Engineer: The target is 7,8-dihydroneopterin aldolase from unclassified Gammaproteobacteria: MDKVFIKSLEVETIIGIWESEKKTKQKIILDIEISVDAKSASLKDTIDATINYQKVAERIIDFTSNSSFQLVETLAEAICEIILDEFLSKWVKVTVTKIKAVKDVSFVGVTIERTQEK
The starting binder is a nanobody: QVQLVESGGGLVQPGGSLRLSCAASGIILRYATAGWYRQAPGKQRELVARSFPGGGTDYADSVKGRFTISRDNDKSTVYLQMNSLKPEDTAVYYCNIVNISRGTNERKPSWGQGTQVTVSS

Co-folded model of the target and the binder:
Amino acid sequence: MDKVFIKSLEVETIIGIWESEKKTKQKIILDIEISVDAKSASLKDTIDATINYQKVAERIIDFTSNSSFQLVETLAEAICEIILDEFLSKWVKVTVTKIKAVKDVSFVGVTIERTQEK
Amino acid sequence: QVQLVESGGGLVQPGGSLRLSCAASGIILRYATAGWYRQAPGKQRELVARSFPGGGTDYADSVKGRFTISRDNDKSTVYLQMNSLKPEDTAVYYCNIVNISRGTNERKPSWGQGTQVTVSS
Repeated sequence: MDKVFIKSLEVETIIGIWESEKKTKQKIILDIEISVDAKSASLKDTIDATINYQKVAERIIDFTSNSSFQLVETLAEAICEIILDEFLSKWVKVTVTKIKAVKDVSFVGVTIERTQEK
Repeated sequence: QVQLVESGGGLVQPGGSLRLSCAASGIILRYATAGWYRQAPGKQRELVARSFPGGGTDYADSVKGRFTISRDNDKSTVYLQMNSLKPEDTAVYYCNIVNISRGTNERKPSWGQGTQVTVSS
């Protein structure tokens, strides 16, 4: 499967179930993979023939930085929904990572994979 | 199986307000993404507002501060409060509910038939 990816996108957001987490933005890490047809895109050699990862990043940074979900699962679902709805992709995979959210654990998070109805 | 019925559209003067409702059946709204889209004549359907499970929202820039999406999961109903309406808001407004299919991770949108909103003096 051909993919465009955005790796280690750092965004500050309000996320978590604890009251201390609801009052202060924390840095999280997003990893995003989006299906493309790389062969067809290469034949036209234009940004309109593929996923514009700069616009995806800008859209997801804006959405995420203004969000206040409790669960990483819910944020990941929302990001998948936005990408499938707005960027004409058939497949998306999103990982949301919290940093040092659990004692003695550097990273915890969720990975969600979603497809578009055919 | 999923059925969506929009209501609350109509004719209103610029600066006026309307509240759209979308009654959803065949779905547990609490677990679904719900949204409002609009389509003006000769234009593509565009996102207006989206409500995610867990309370997150997303708005088109053109409606931020004027429109508010909300939901009543117990009544299985989604609302769009539209204030400070402008002629540019004239469109057919569609309710959208998105399920994820069990076992396939497939995003399955369902659409209502639409309700007309006309903003004219």
Where does it sit?

Analyst: On a helical face of the target bearing F63 and the acidic E81, D85 and E86, plus the F69 loop and the strand and tail from E113 onward. Numbering is sequential along each chain, without an antibody scheme. Every structure and binding verdict here comes from computation, not experiment.

Engineer: Could V98W, in CDR3, cost the binder some grip?

Analyst: Yes, the predicted grip loosens sharply. Valine rests against the target's E81, whereas tryptophan lies on D85 and Q116. Binder T33 gains a hydrogen bond to E81, but binder R107 loses its salt bridge to D85 and hydrogen bond to Q116, suggesting that the ring crowds it.

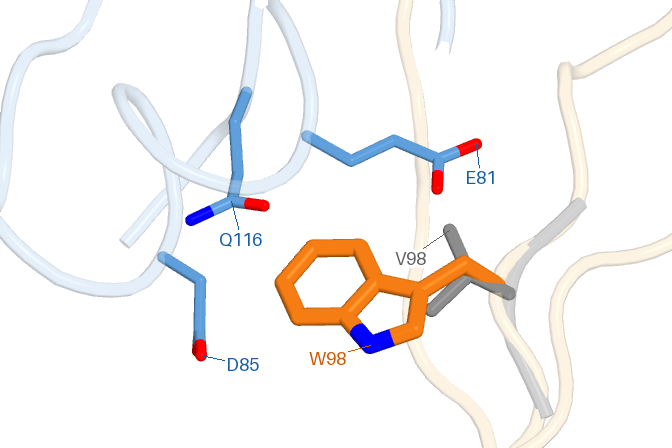
V98W with target E81, D85 and Q116; close-ups show the old side chain gray, the new orange and target residues blue. Only one of the repeated predictions is pictured each time, with dashes for its possible hydrogen bonds; the text follows the consensus of the predictions, so the two can differ.

Engineer: What's the likely effect of F52L, in CDR2?

Analyst: Likely a large loss in binding. Phenylalanine nestles among the target's F63, F69, A78, E81 and I82. Leucine touches only S68, in a different pose, so this mostly hydrophobic patch may need a broad ring.

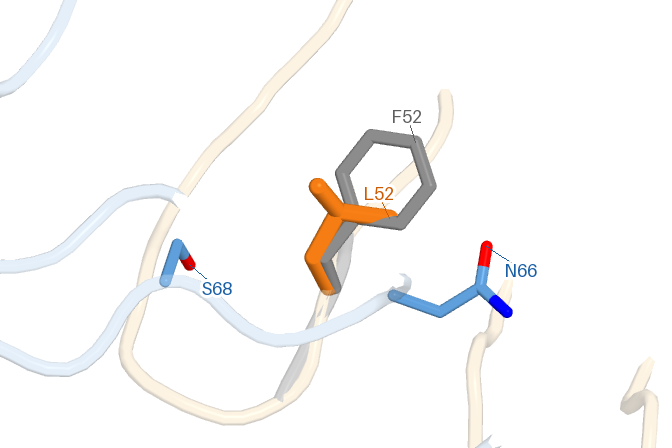
F52L with target N66 and S68, the old binder overlaid on the new pose.

Engineer: Is binding worse or better with R107V, in CDR3?

Analyst: Much worse, in the prediction. Arginine forms salt bridges with the target's E81 and D85, contacts L84 and hydrogen-bonds to Q116, while its backbone pairs with T115 and E117. Valine lacks that reach and charge, and no reliable pose emerges.

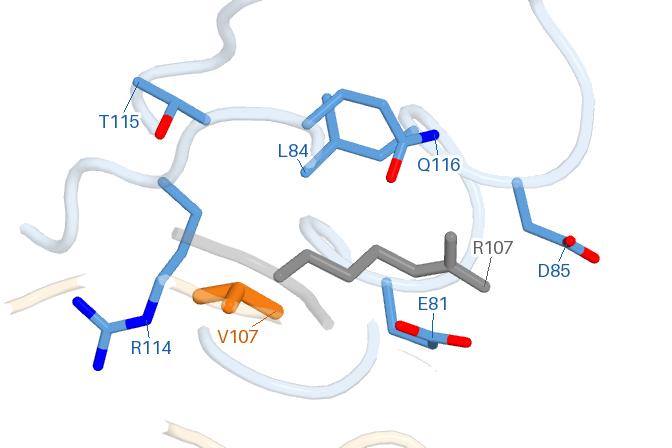
R107V on the earlier pose, with target E81, L84, D85 and R114 to Q116.

Engineer: After T57I, in CDR2, does the binder attach better?

Analyst: No, it is predicted to attach about as before. Either side chain only grazes the target's F63. Binder N105 loses a hydrogen bond to the target's E113 backbone at no evident cost, and the edit is not kept.

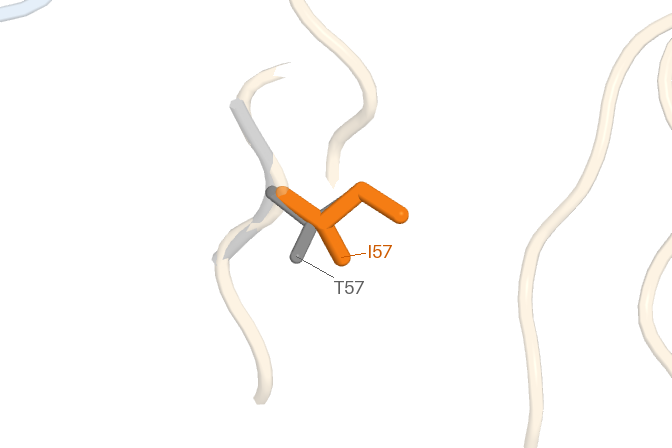
T57I, with no target residue close enough to draw.

Engineer: Would I100D, in CDR3, be expected to raise or lower binding?

Analyst: Lower it greatly, most likely. Isoleucine leans on the target's R114. Aspartate could in principle pair with arginine, yet the candidate has no dependable pose. Perhaps nonpolar contact matters more, or nearby target acids repel it.

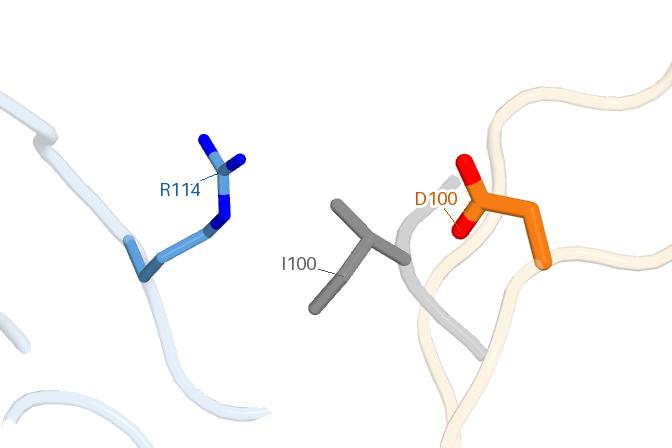
I100D on the earlier pose, with target R114.

Engineer: Does N105Q, in the same loop, make this a weaker binder?

Analyst: Yes, far weaker as modelled. Asparagine hydrogen-bonds to the target's R114 and the E113 backbone, while its own backbone pairs with T115. Glutamine leaves the pose uncertain, so one extra methylene may put the amide out of register.

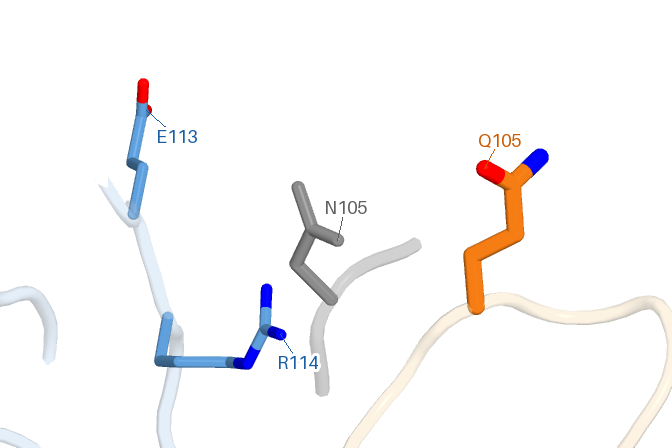
N105Q on the earlier pose, with target E113 and R114.

Engineer: Could R107I loosen the binder's hold?

Analyst: Yes, the computed hold is far looser, with no trustworthy pose. Isoleucine, like valine, cannot form salt bridges with the target's E81 and D85. Both also branch close to the backbone, so charge may not be the whole explanation.

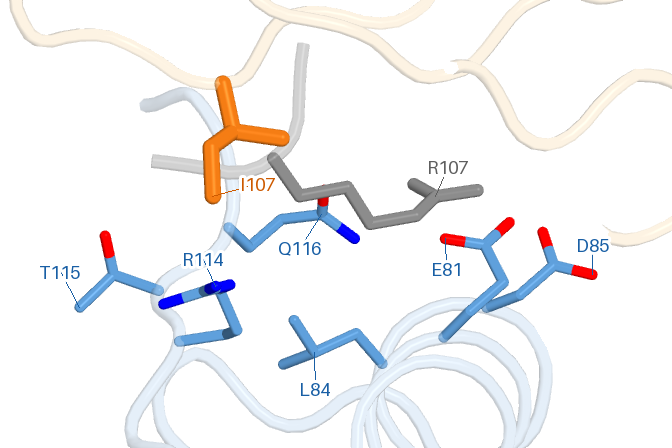
R107I on the earlier pose, with target E81, L84, D85 and R114 to Q116.

Engineer: What should I expect from R50K, in CDR2?

Analyst: Likely a steep drop in binding. Arginine lies against the target's E81 and bridges D85 and E86, despite the like-charged R59 nearby. Lysine keeps the charge but holds no lasting contact, which suggests that arginine's length and forked tip matter.

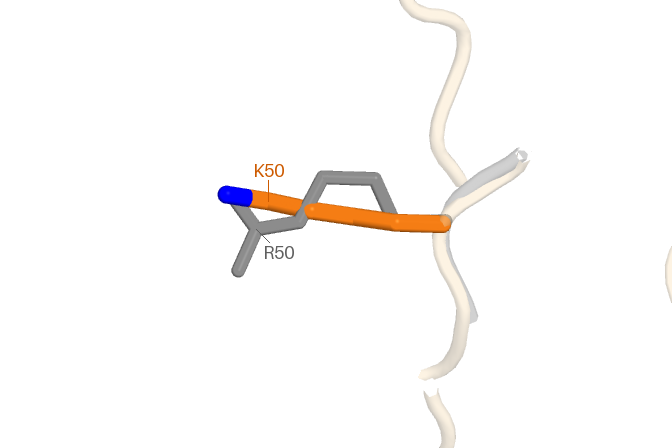
R50K, the old binder overlaid on the new pose, with no target residue close enough to draw.

Engineer: Is binding worse or better with R50S?

Analyst: Far worse, as computed, and the pose is unresolved. Serine is short and neutral, so it presumably cannot replace the salt bridges to the target's D85 and E86.

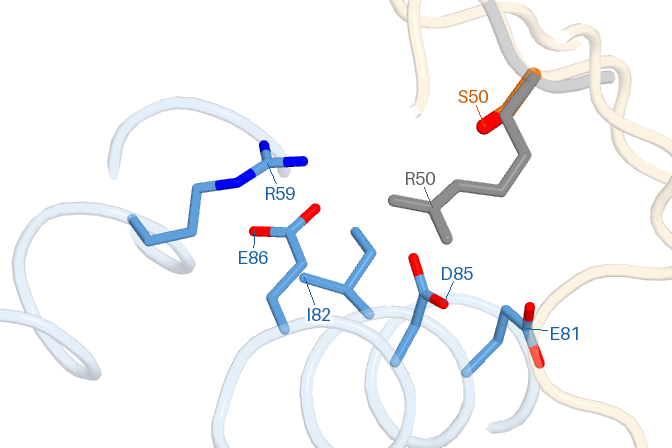
R50S on the earlier pose, with target R59, E81, I82, D85 and E86.

Engineer: Does the binder attach better after D58N, in CDR2?

Analyst: No, it is expected to attach much less well. Aspartate forms a salt bridge with the target's R59 and touches F63. Asparagine keeps only a hydrogen bond to R59, while binder T33 and R107 stop packing against target E81 and Q116, respectively. The bridge seems to outweigh any repulsion from the target's E86.

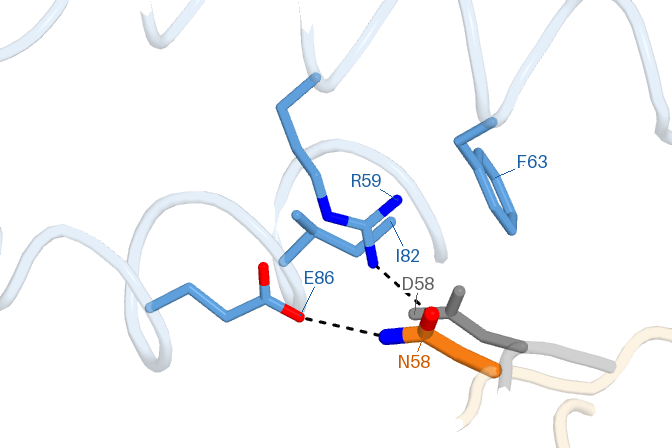
D58N with target R59, F63, I82 and E86.

Engineer: Relative to the best design so far, would T33I, in CDR1, be expected to raise or lower binding?

Analyst: Raise it, the prediction says, so this edit carries forward. Both residues contact the target's E81, and isoleucine may better suit its carbon stem. Binder R50 now reaches target I82, and binder I100 and R107 reach E77. However, binder F52 and V98 leave E81, and F52 also leaves I82, so no single contact explains the gain.

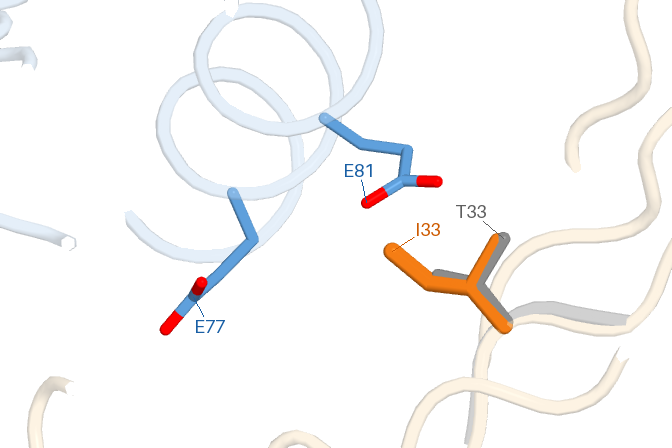
T33I with target E77 and E81.

Engineer: Does adding G56V, in CDR2, make it a weaker binder?

Analyst: Not weaker; stronger, in the prediction, and it joins T33I in the best design so far. Glycine just brushes the target's F69, whereas valine fits against F63, S67, S68 and F69, plausibly filling a gap. The contacts with target E77 go, while binder V98, I100 and R107 return to target E81, R114 and L84, respectively.

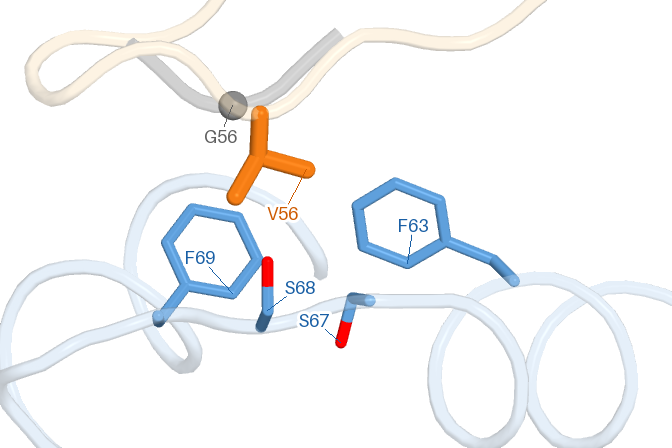
G56V with target F63, S67, S68 and F69.

Engineer: With both edits in place, could F52L cost some grip?

Analyst: Yes, the modelled grip slackens badly. Leucine trades the target's F63, F69 and A78 for S68, and the pose shifts. Binder V56, I100 and N105 each lose a contact too, so the neighboring valine apparently cannot compensate for the ring.

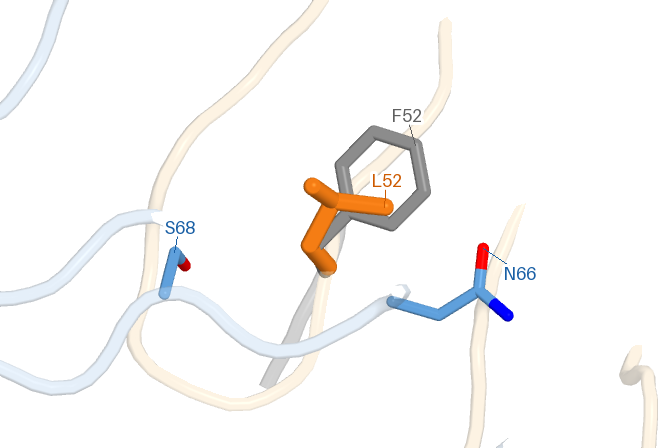
F52L with target N66 and S68, the old binder overlaid on the new pose.

Engineer: What's the likely effect of F52H?

Analyst: Likely a major loss in binding. Histidine gives up the same patch and, in another pose, hydrogen-bonds to the target's N66 backbone. Together with leucine, this suggests the site wants a ring that is also nonpolar.

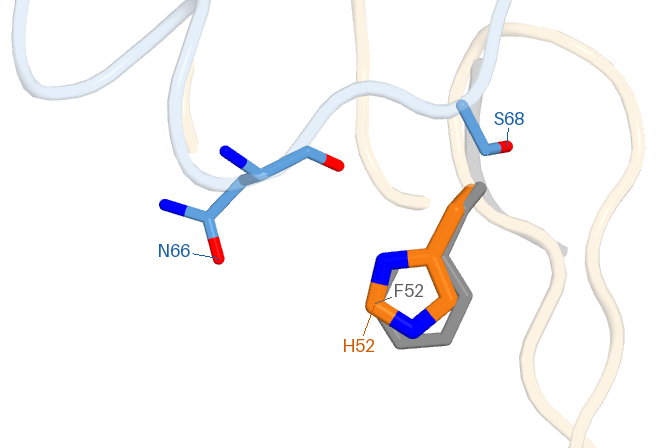
F52H with target N66 and S68, the old binder overlaid on the new pose.

Engineer: Is binding worse or better with R50Y?

Analyst: Much worse, by prediction, with no credible pose. Tyrosine offers bulk and a hydroxyl but no charge for the target's D85 and E86. With lysine and serine also faring poorly, arginine's charge and shape both appear necessary.

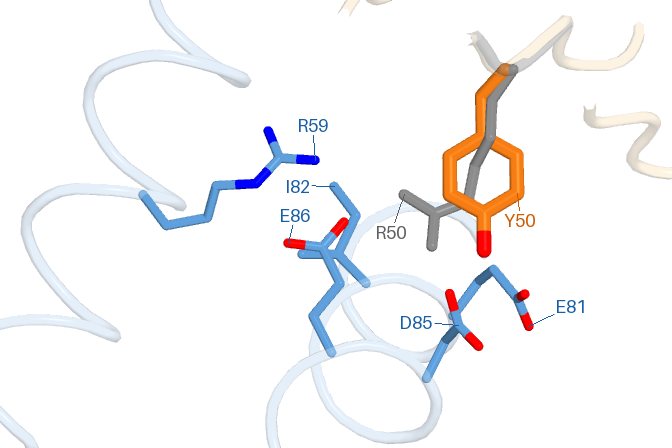
R50Y on the earlier pose, with target R59, E81, I82, D85 and E86.

Engineer: After I28P, in CDR1, does the binder attach better?

Analyst: No, predicted attachment stays about the same. Neither residue keeps in contact with the target, which probably explains why even proline is tolerated. The edit is not kept.

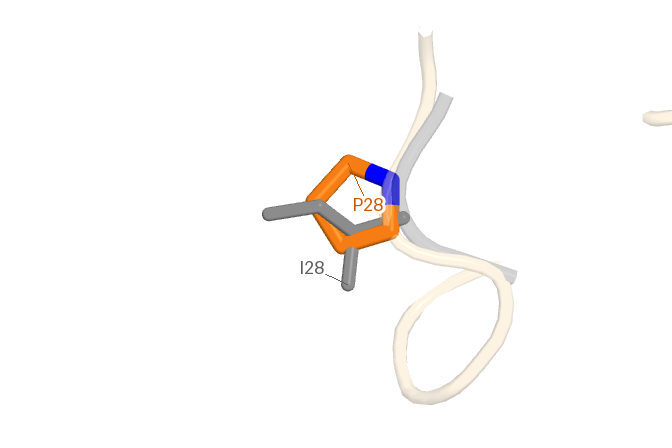
I28P, with no target residue close enough to draw.

Engineer: Would V98A be expected to raise or lower binding?

Analyst: Lower it substantially, most likely. Alanine loses valine's contact with the target's E81, and the binder adopts another pose. Since tryptophan also does poorly, this spot seems to need a medium-sized side chain.

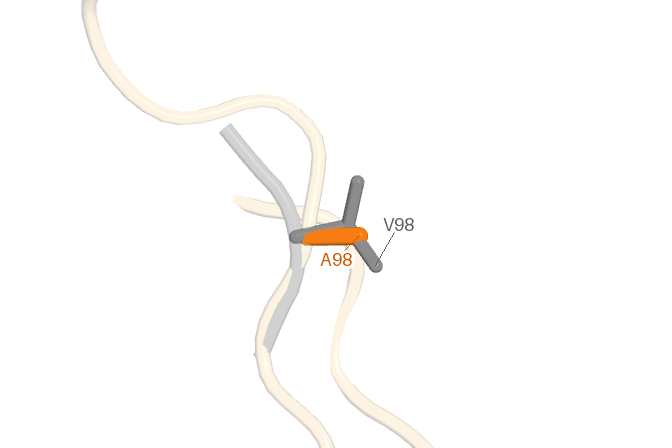
V98A, the old binder overlaid on the new pose, with no target residue close enough to draw.

Engineer: Which design is best overall?

Analyst: T33I/G56V, predicted to bind far better than the start, with a confidently modelled interface: QVQLVESGGGLVQPGGSLRLSCAASGIILRYAIAGWYRQAPGKQRELVARSFPGGVTDYADSVKGRFTISRDNDKSTVYLQMNSLKPEDTAVYYCNIVNISRGTNERKPSWGQGTQVTVSS

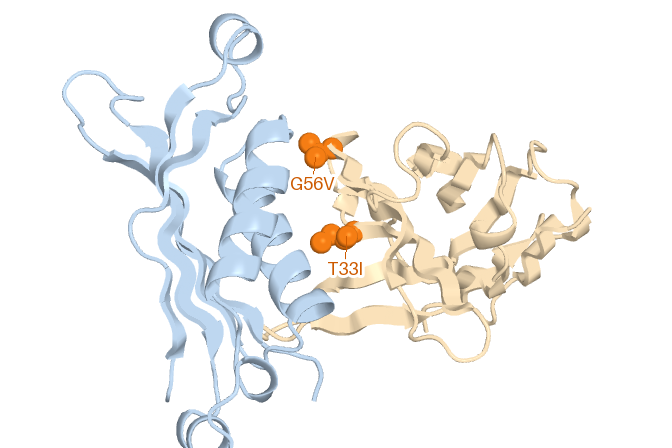
The final complex, target pale blue and binder pale orange, with side chains that differ from the start as orange spheres.

Engineer: What does this target want from a binder?

Analyst: The predictions favor arginines at binder positions 50 and 107 for the target's acidic E81, D85 and E86, and aspartate at 58 opposite its R59. Binder Y37 also hydrogen-bonds to D85, though no candidate tests it. Around the target's F63 and F69, they favor phenylalanine at binder position 52 with valine at 56. Target E81 suits the binder's aliphatic I33 and V98. Along the target's strand and tail, binder I100 covers R114, N105 supplies a short amide, and the N105 and R107 backbones pair with the target's.

Binder positions 28 and 57 tolerate the edits tried. The predictions argue against removing the paired charges, resizing position 98, putting an acid at 100, or assuming that similar residues are interchangeable: R50K, F52L, D58N and N105Q all carry large computed losses.